Researcher: The target is the FAD assembly factor SdhE from Hydrogenovibrio.

Target sequence: MYQLLTPTWQILTEELQRKALANACRRGNAETEVLLKPYVSQLKNEDERILFARLLEQEDQALFEWMMDEMQAPDEFRELIRNIRRHYLQVEGSF

Starting nanobody, numbered sequentially along the chain: DVQLQASGGGSVQAGGSLRLSCVASQNISSFIFVGWYRQVPGSQRERVALIFARRPQYAGSVEGRFTISRDNAKNSIYLQMNNLKPEDSAVYYCRALSEYDYWGQGTQVTVSS

Modelled complex:
């Protein structure tokens, strides 16, 4: 269980926020890390980084199930999950 | 649009083997995961085996007896089922997830004691 959106987050630079997000993608489930970590570079602004941080604060098993079926996720995360999967497919789908 | 066709089900005695096949109408190398699920009447579909991020995973009840594999050249996903038990009787569905979620029509497996 990660806590990313602490008072410390508010004083981090964009570079440090990205590093914190990348580190938080390392979880007990390697399958979710494979999908999540490449997406950090796609986050364009702080609102997107905050939403991604909120996703990363969720339970590992929930994230795994949501990556397999976004309709099980809260509405706020569904588009983000689709974008994460689409990005993964663009990187891996050229085989 | 992707279509999945499942086949290979049938009746077999306990201890026997079956091999399920699922043929995709398009290239399967770009799916996030591929897998097999099963459903007994009156129950929800349960995950049996999947390949996710190139790693196979199995339900505990089938681990060591079932093997999932894929053949990208044939656009096919397989489930080798060994040492079958009556509790393995179900309709088996293949699934592939890419941008969209695709399911096969199912194939019946019946294991008699």
């Amino acid at each position: 269980m990660y806590q990313l959106l602490t008072p410390t987050w508010q004083i981090l630079t964009e570079e440090l926020q990205r590093k914190a997000l990348a580190n938080a993608c390392r979880r007990g489930n390697a399958e979710t890390e494979v999908l999540l970590k490449p997406y950090v570079s796609q986050l364009k602004n702080e609102d997107e980084r905050i939403l991604f941080a909120r996703l990363l604060e969720q339970e590992d098993q929930a994230l795994f199930e949501w990556m397999m079926d976004e309709m099980q996720a809260p509405d706020e995360f569904r588009e983000l999950i689709r974008n994460i999967r689409r990005h993964y497919l663009q990187v891996e789908g050229s085989f | 649009d992707v279509q999945l066709q499942a086949s290979g089900g049938g009746s077999v005695q306990a201890g026997g083997s079956l091999r399920l096949s699922c043929v995709a109408s398009q290239n399967i190398s770009s799916f996030i995961f591929v897998g097999w699920y099963r459903q007994v009447p009156g129950s929800q579909r349960e995950r049996v085996a999947l390949i996710f991020a190139r790693r196979p995973q199995y339900a505990g009840s089938v681990e060591g007896r079932f093997t999932i594999s894929r053949d990208n050249a044939k656009n096919s996903i397989y489930l080798q089922m060994n040492n079958l038990k009556p509790e393995d009787s179900a309709v088996y569905y293949c699934r592939a997830l890419s941008e969209y979620d695709y399911w096969g029509q199912g194939t019946q497996v019946t294991v008699s004691s």

Modeller: All structures and binding effects here are computed, not measured.

Researcher: Does changing the binder's Ile32 to Tyr, Phe52 to Thr and Ala53 to Asp help or hurt?

Modeller: It hurts predicted binding, and no reliable pose emerges. In the starting design, Ile32 in the CDR1 loop rests against target Arg85 and Leu89, while Phe52 and Ala53 in CDR2 together cover target Glu31, Val34, Leu35 and Phe64. Polar replacements may suit these largely greasy surfaces poorly, and Asp could repel Glu31.

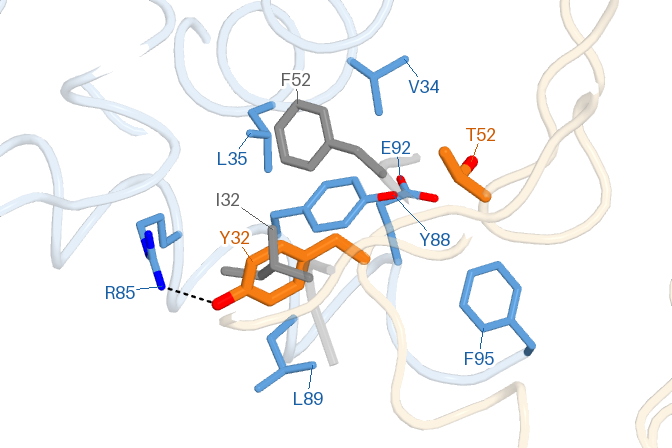
Ile32 to Tyr and Phe52 to Thr near target Val34, Leu35, Arg85 and Leu89, with old side chains gray, new ones orange and target residues blue. These views use one predicted model apiece and draw its polar contacts as dashes; the text follows the consensus of the predictions, so the two can differ.

Researcher: Does the binder attach better with Ser30 to Asp, Leu50 to Tyr and Arg95 to Asp?

Modeller: No, it is predicted to attach less well, with no dependable placement. Binder Ser30 and Leu50 only graze the target, but Arg95 in CDR3 hydrogen-bonds to the backbone of target Met68. Asp cannot donate that bond, which may contribute.

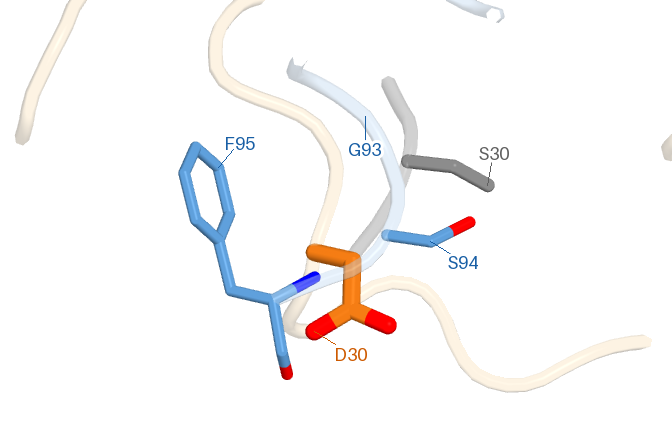
Ser30 to Asp beside target Gly93, Ser94 and Phe95.

Researcher: Is the design with Gln57 to Arg going to bind worse?

Modeller: No, it is expected to bind better and becomes the current lead. Gln57 in CDR2 hydrogen-bonds to target Glu31 and leans on target Phe64. Arg keeps the Phe64 contact, forms a salt bridge with Glu31 and hydrogen-bonds to target Asn29. A long, positive side chain seems well matched to this acidic spot.

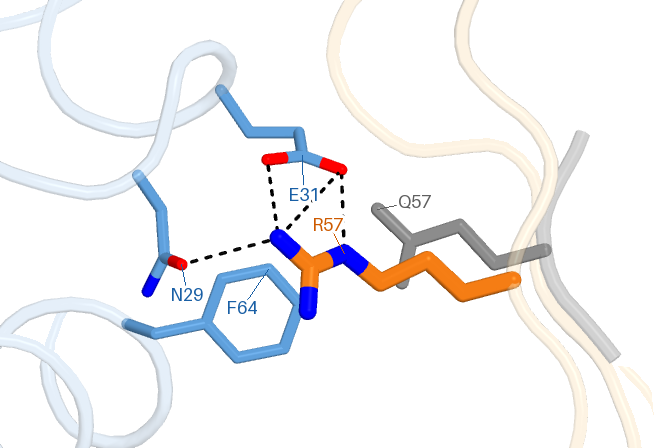
Gln57 to Arg with target Asn29, Glu31 and Phe64.

Researcher: Do Ser30 to Ile, Ile32 to Thr and Arg57 to Asn reduce affinity?

Modeller: Yes, predicted affinity falls sharply, and the pose is uncertain. Asn lacks the charge behind binder Arg57's salt bridge, and Thr offers less hydrocarbon where Ile32 meets target Arg85, Tyr88 and Leu89. Either could matter, as could the added bulk at position 30.

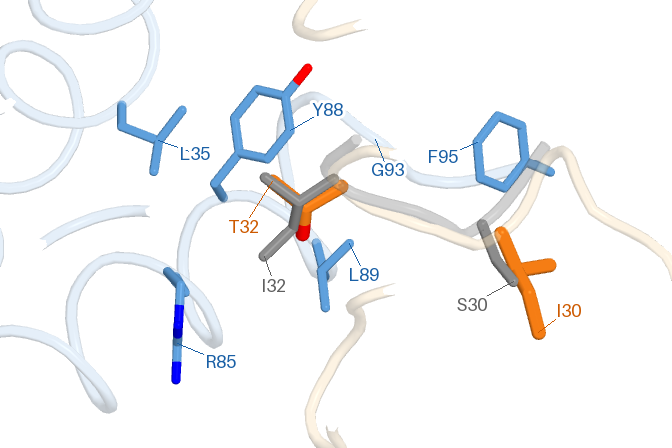
Ile32 to Thr and Ser30 to Ile near target Arg85, Tyr88, Leu89 and Gly93.

Researcher: Would Ser29 to Asn, Ser98 to Thr and Tyr100 to Asp make the binder worse or better?

Modeller: Better, by prediction, so all three join the current lead. Binder position 29 goes from brushing target Gly93 and Phe95 to a backbone-to-backbone hydrogen bond with target Ser94. In CDR3, position 98 still only skims target Leu89 and position 100 still has no lasting contact, but Glu99 now meets target Arg86. The loops may settle more favorably, though no single change can be credited.

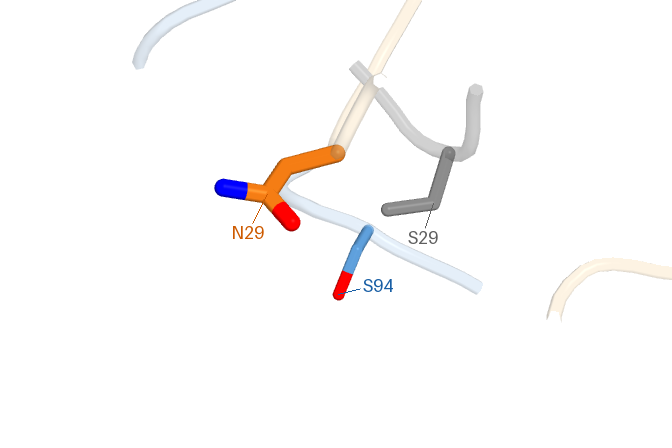
Ser29 to Asn beside target Ser94, with the old binder laid onto the new pose.

Researcher: Do Arg54 to Met and Leu97 to Gln help or hurt?

Modeller: They hurt predicted binding badly, leaving no trustworthy pose. Binder Arg54 lies lightly against target Glu92 and Phe95, while Leu97 packs against target Met68 and Arg85. Losing a charge near Glu92 or putting a polar amide against methionine could each be costly.

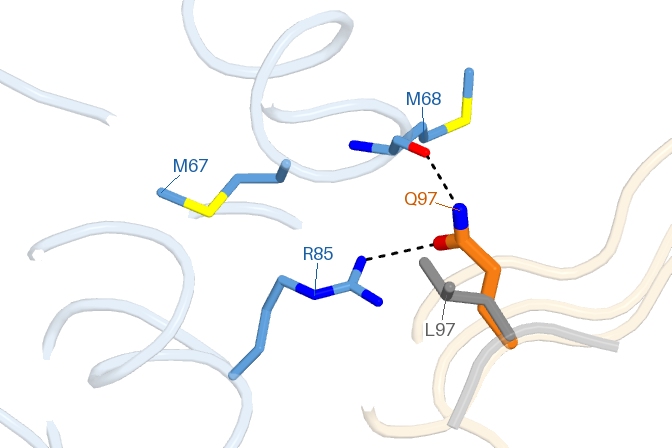
Leu97 to Gln near target Met67, Met68 and Arg85.

Researcher: Is attachment better after Phe33 to Arg and Phe52 to Ile?

Modeller: No, it is modelled as far weaker, without a clear pose. Both binder rings touch target Met68 in the current lead, and Phe52 also spans target Glu31, Leu35 and Phe64. Arg brings charge to a nonpolar contact, and Ile probably covers less of that broad patch.

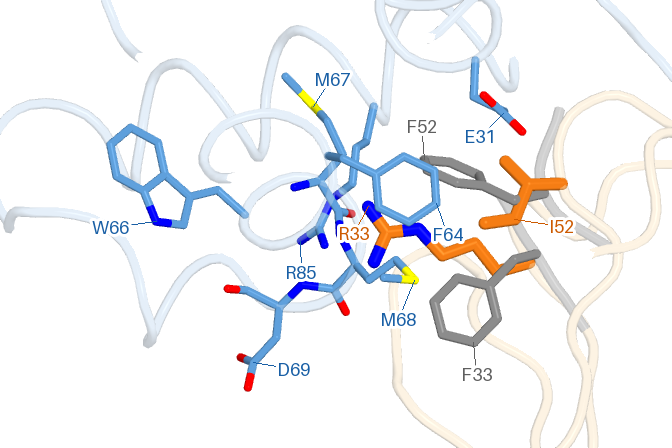
Phe52 to Ile and Phe33 to Arg near target Glu31, Phe64 and Met68, laid onto the earlier design's pose.

Researcher: Will a design with Ser30 to Gln, Ile32 to Val and Phe52 to Val bind worse?

Modeller: Yes, worse in the prediction. Binder Gln30 gains a backbone hydrogen bond to target Ser94, but Val32 no longer reaches target Tyr88, and Val52 loses target Leu35 and Met68. Binder Arg57's bond to target Asn29 and Glu99's contact with target Arg86 also go. Both valines are hydrophobic, so the shortfall may be one of size.

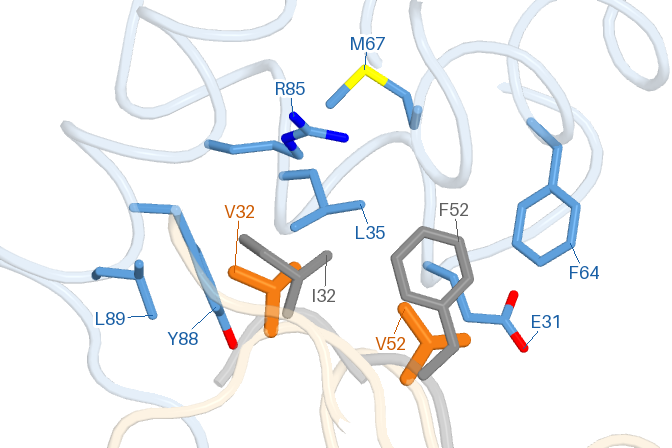
Ile32 to Val and Phe52 to Val with target Leu35, Phe64, Arg85, Tyr88 and Leu89.

Researcher: Do Phe52 to Tyr and Arg55 to Pro lower affinity?

Modeller: Yes, computed affinity drops steeply, and the binder cannot be placed reliably. Tyr adds a hydroxyl to a ring lying among mostly nonpolar target residues. Pro removes the side chain with which binder Arg55 meets target Ala30 and Glu31, and it could distort CDR2. Their effects cannot be separated.

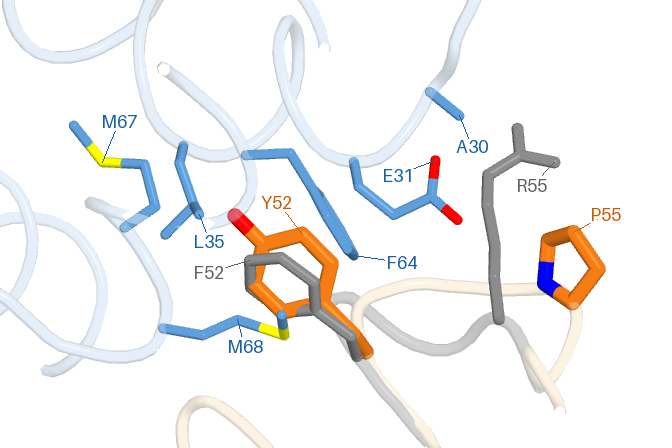
Phe52 to Tyr and Arg55 to Pro near target Ala30, Glu31, Leu35 and Phe64.

Researcher: Would Arg54 to His make binding worse or better?

Modeller: Neither, as predicted, so the current lead keeps Arg. His packs against target Phe95, which Arg only brushes, while binder Leu97 loses its contact with target Arg85. The gain and loss may cancel, and a full positive charge seems dispensable here.

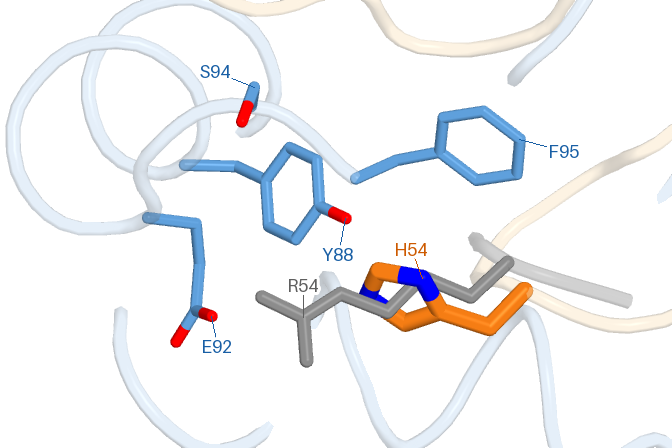
Arg54 to His beside target Glu92 and Phe95.

Researcher: Does Phe33 to Tyr help or hurt?

Modeller: It hurts predicted binding. Either ring touches target Met68, but with Tyr, the binder's framework Arg47 loses its own Met68 contact and Glu99 loses target Arg86. Only a hydroxyl is added, which suggests that this spot tolerates extra polarity or length poorly.

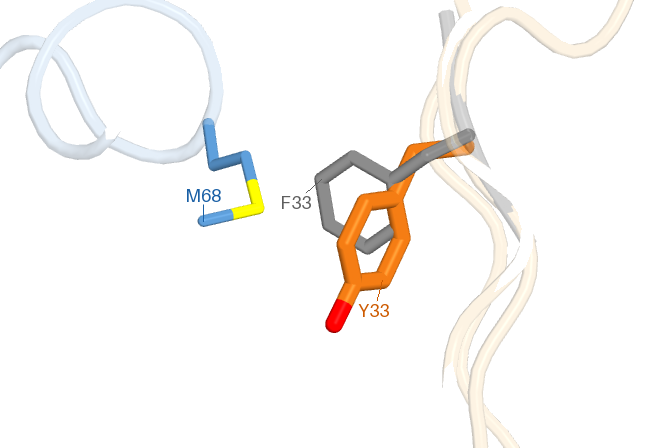
Phe33 to Tyr against target Met68.

Researcher: Does the binder attach better with Phe31 to Tyr, Ile32 to Leu and Phe33 to His?

Modeller: No, it is expected to attach less well. Binder position 31 remains marginal, and Leu32 trades target Leu89 for target Leu35, which binder Phe52 stops touching. His33 still meets target Met68 but is more polar than Phe. Rearranged packing and that polarity may both count.

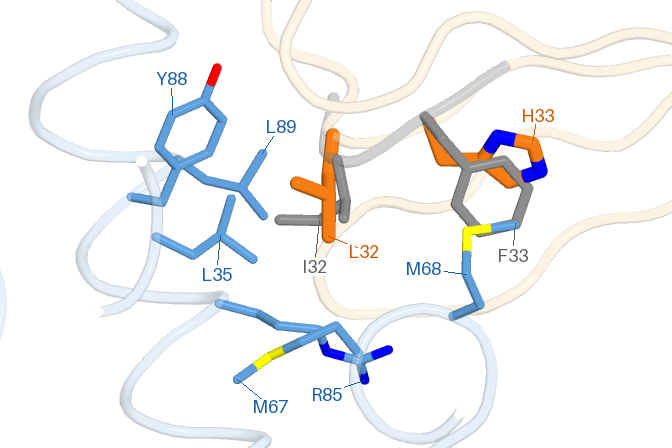
Ile32 to Leu and Phe33 to His with target Leu35, Met68, Tyr88 and Leu89.

Researcher: Is binding going to be worse with Leu50 to Asp and Thr98 to Asp?

Modeller: Yes, far worse in the prediction, with no settled pose. Binder Leu50 and Thr98 only skim target Met68 and Leu89 respectively, so lost contacts explain little. Carboxylates beside these nonpolar residues may be costly to strip of water.

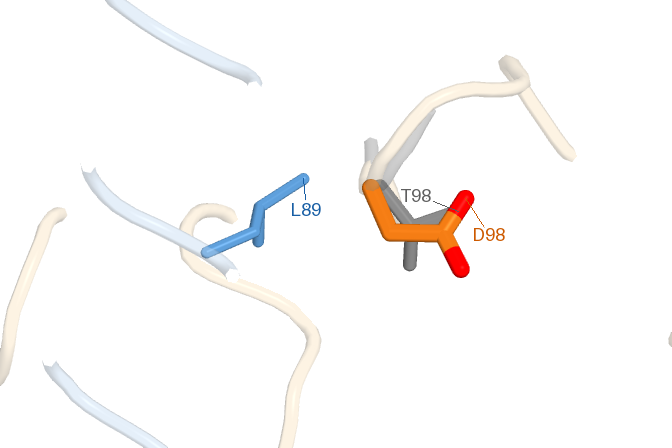
Thr98 to Asp near target Leu89, laid onto the earlier design's pose.

Researcher: Do Asn29 to Ser and Phe33 to Asp reduce affinity?

Modeller: Yes, predicted affinity falls greatly, and the pose is unresolved. Binder Ser29 is already present in earlier designs that dock, so suspicion falls more on Asp33, a charge replacing the ring against target Met68. The pair does not isolate it, though.

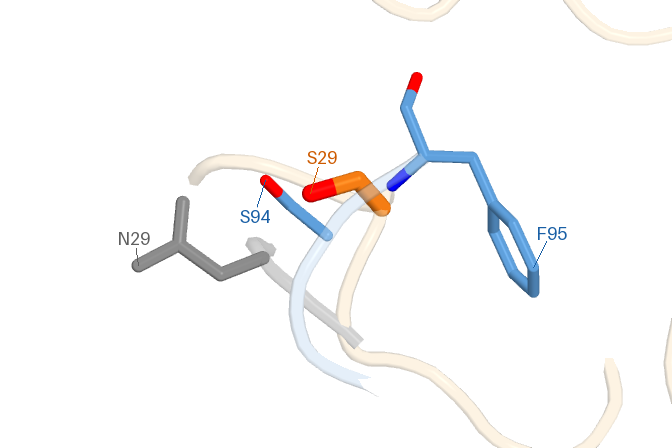
Asn29 to Ser near target Ser94 and Phe95, laid onto the earlier design's pose.

Researcher: Would Phe52 to Lys, Arg54 to Ile and Arg95 to Leu be worse or better?

Modeller: Much worse, by prediction, with no convincing pose. Lys puts a flexible, charged chain where binder Phe52 covers target Leu35, Phe64 and Met68. Leu95 cannot make Arg's hydrogen bond to the target backbone. Both seem likelier causes than the change at the lightly engaged position 54.

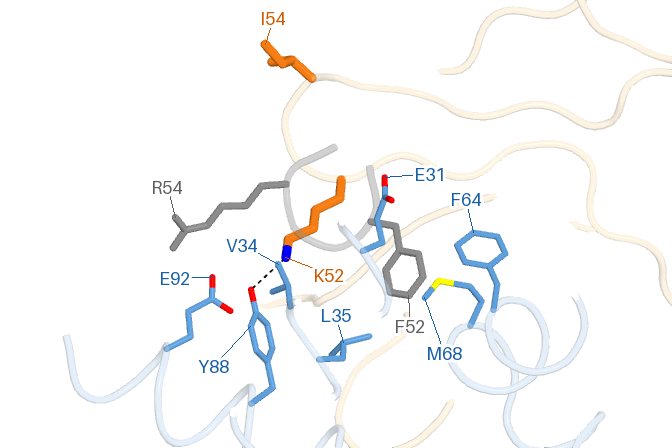
Phe52 to Lys and Arg54 to Ile near target Leu35, Phe64, Met68 and Glu92.

Researcher: Do Leu50 to Tyr, Arg55 to Gln and Arg95 to Ile help or hurt?

Modeller: They hurt predicted binding severely, and the binder shifts. Its Tyr50 gains a hydrogen bond to target Glu31, but positions 55 and 95 lose their hold on the target. Binder Phe52 leaves target Phe64 and picks up Val34, and binder Asp100 approaches the like-charged target Glu70. The new contacts apparently cannot repay these losses.

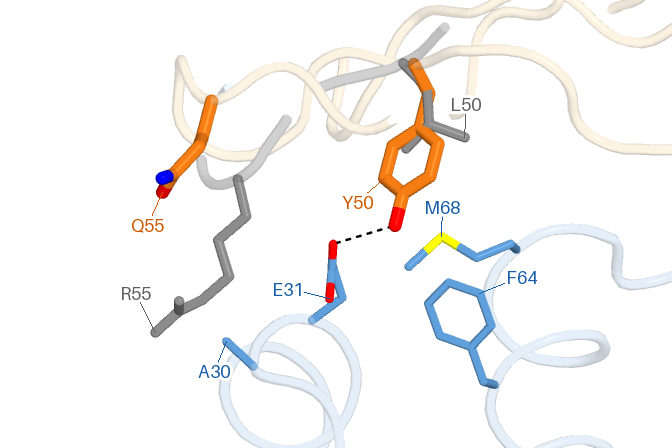
Leu50 to Tyr and Arg55 to Gln with target Ala30, Glu31, Phe64 and Met68.

Researcher: Is attachment better after Phe33 to Leu and Pro56 to Ile?

Modeller: Yes, it is predicted to be far better, and this becomes the current lead. Binder Leu33 keeps the contact with target Met68, while position 56 has no steady contact before or after. Binder Ile51 gains target Phe95 and Ala53 gains target Leu35, although Leu97 loses target Arg85. A smaller nonpolar residue at 33 may fit more snugly, or removing proline may let CDR2 adjust; the pair leaves this open.

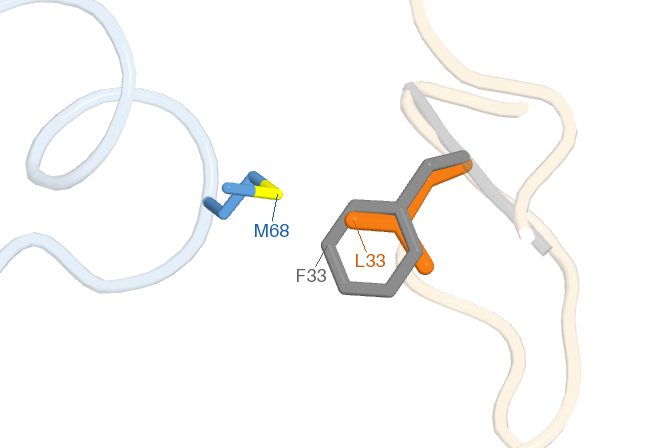
Phe33 to Leu against target Met68.

Researcher: Which design comes out best overall?

Modeller: That one, predicted to bind far better than the start, with a confidently modelled interface. It carries Ser29 to Asn, Phe33 to Leu, Pro56 to Ile, Gln57 to Arg, Ser98 to Thr and Tyr100 to Asp.

Its sequence is: DVQLQASGGGSVQAGGSLRLSCVASQNINSFILVGWYRQVPGSQRERVALIFARRIRYAGSVEGRFTISRDNAKNSIYLQMNNLKPEDSAVYYCRALTEDDYWGQGTQVTVSS

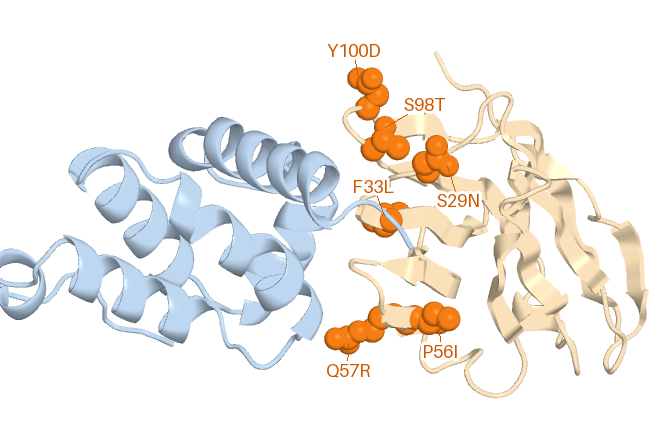
The whole final complex, with the target pale blue, the binder pale orange and side chains that differ from the start as orange spheres.

Researcher: What does this target want from a binder?

Modeller: The predictions favor a nonpolar center: binder Phe52 across target Leu35, Phe64, Met67 and Met68, Leu33 and Leu97 against Met68, a small Ala53 by target Val34, and Ile32 against target Arg85, Tyr88 and Leu89.

Around it, they favor matched polar partners. Binder Arg57 pairs with target Glu31, the only gain traced to a single change. Binder Arg47 and Arg54 pair with target Glu65 and Glu92, although His serves about equally at 54, and binder Glu99 pairs with target Arg86. Binder Arg95 and Asn29 make hydrogen bonds involving the backbone, to target Met68 and Ser94 respectively.

They disfavor polar or charged side chains at binder position 33, shrinking Ile32, replacing Phe52, Arg55 or Arg95, and putting acids beside the target's nonpolar patches. Most of those warnings rest on combined changes, so they are less certain for any one position.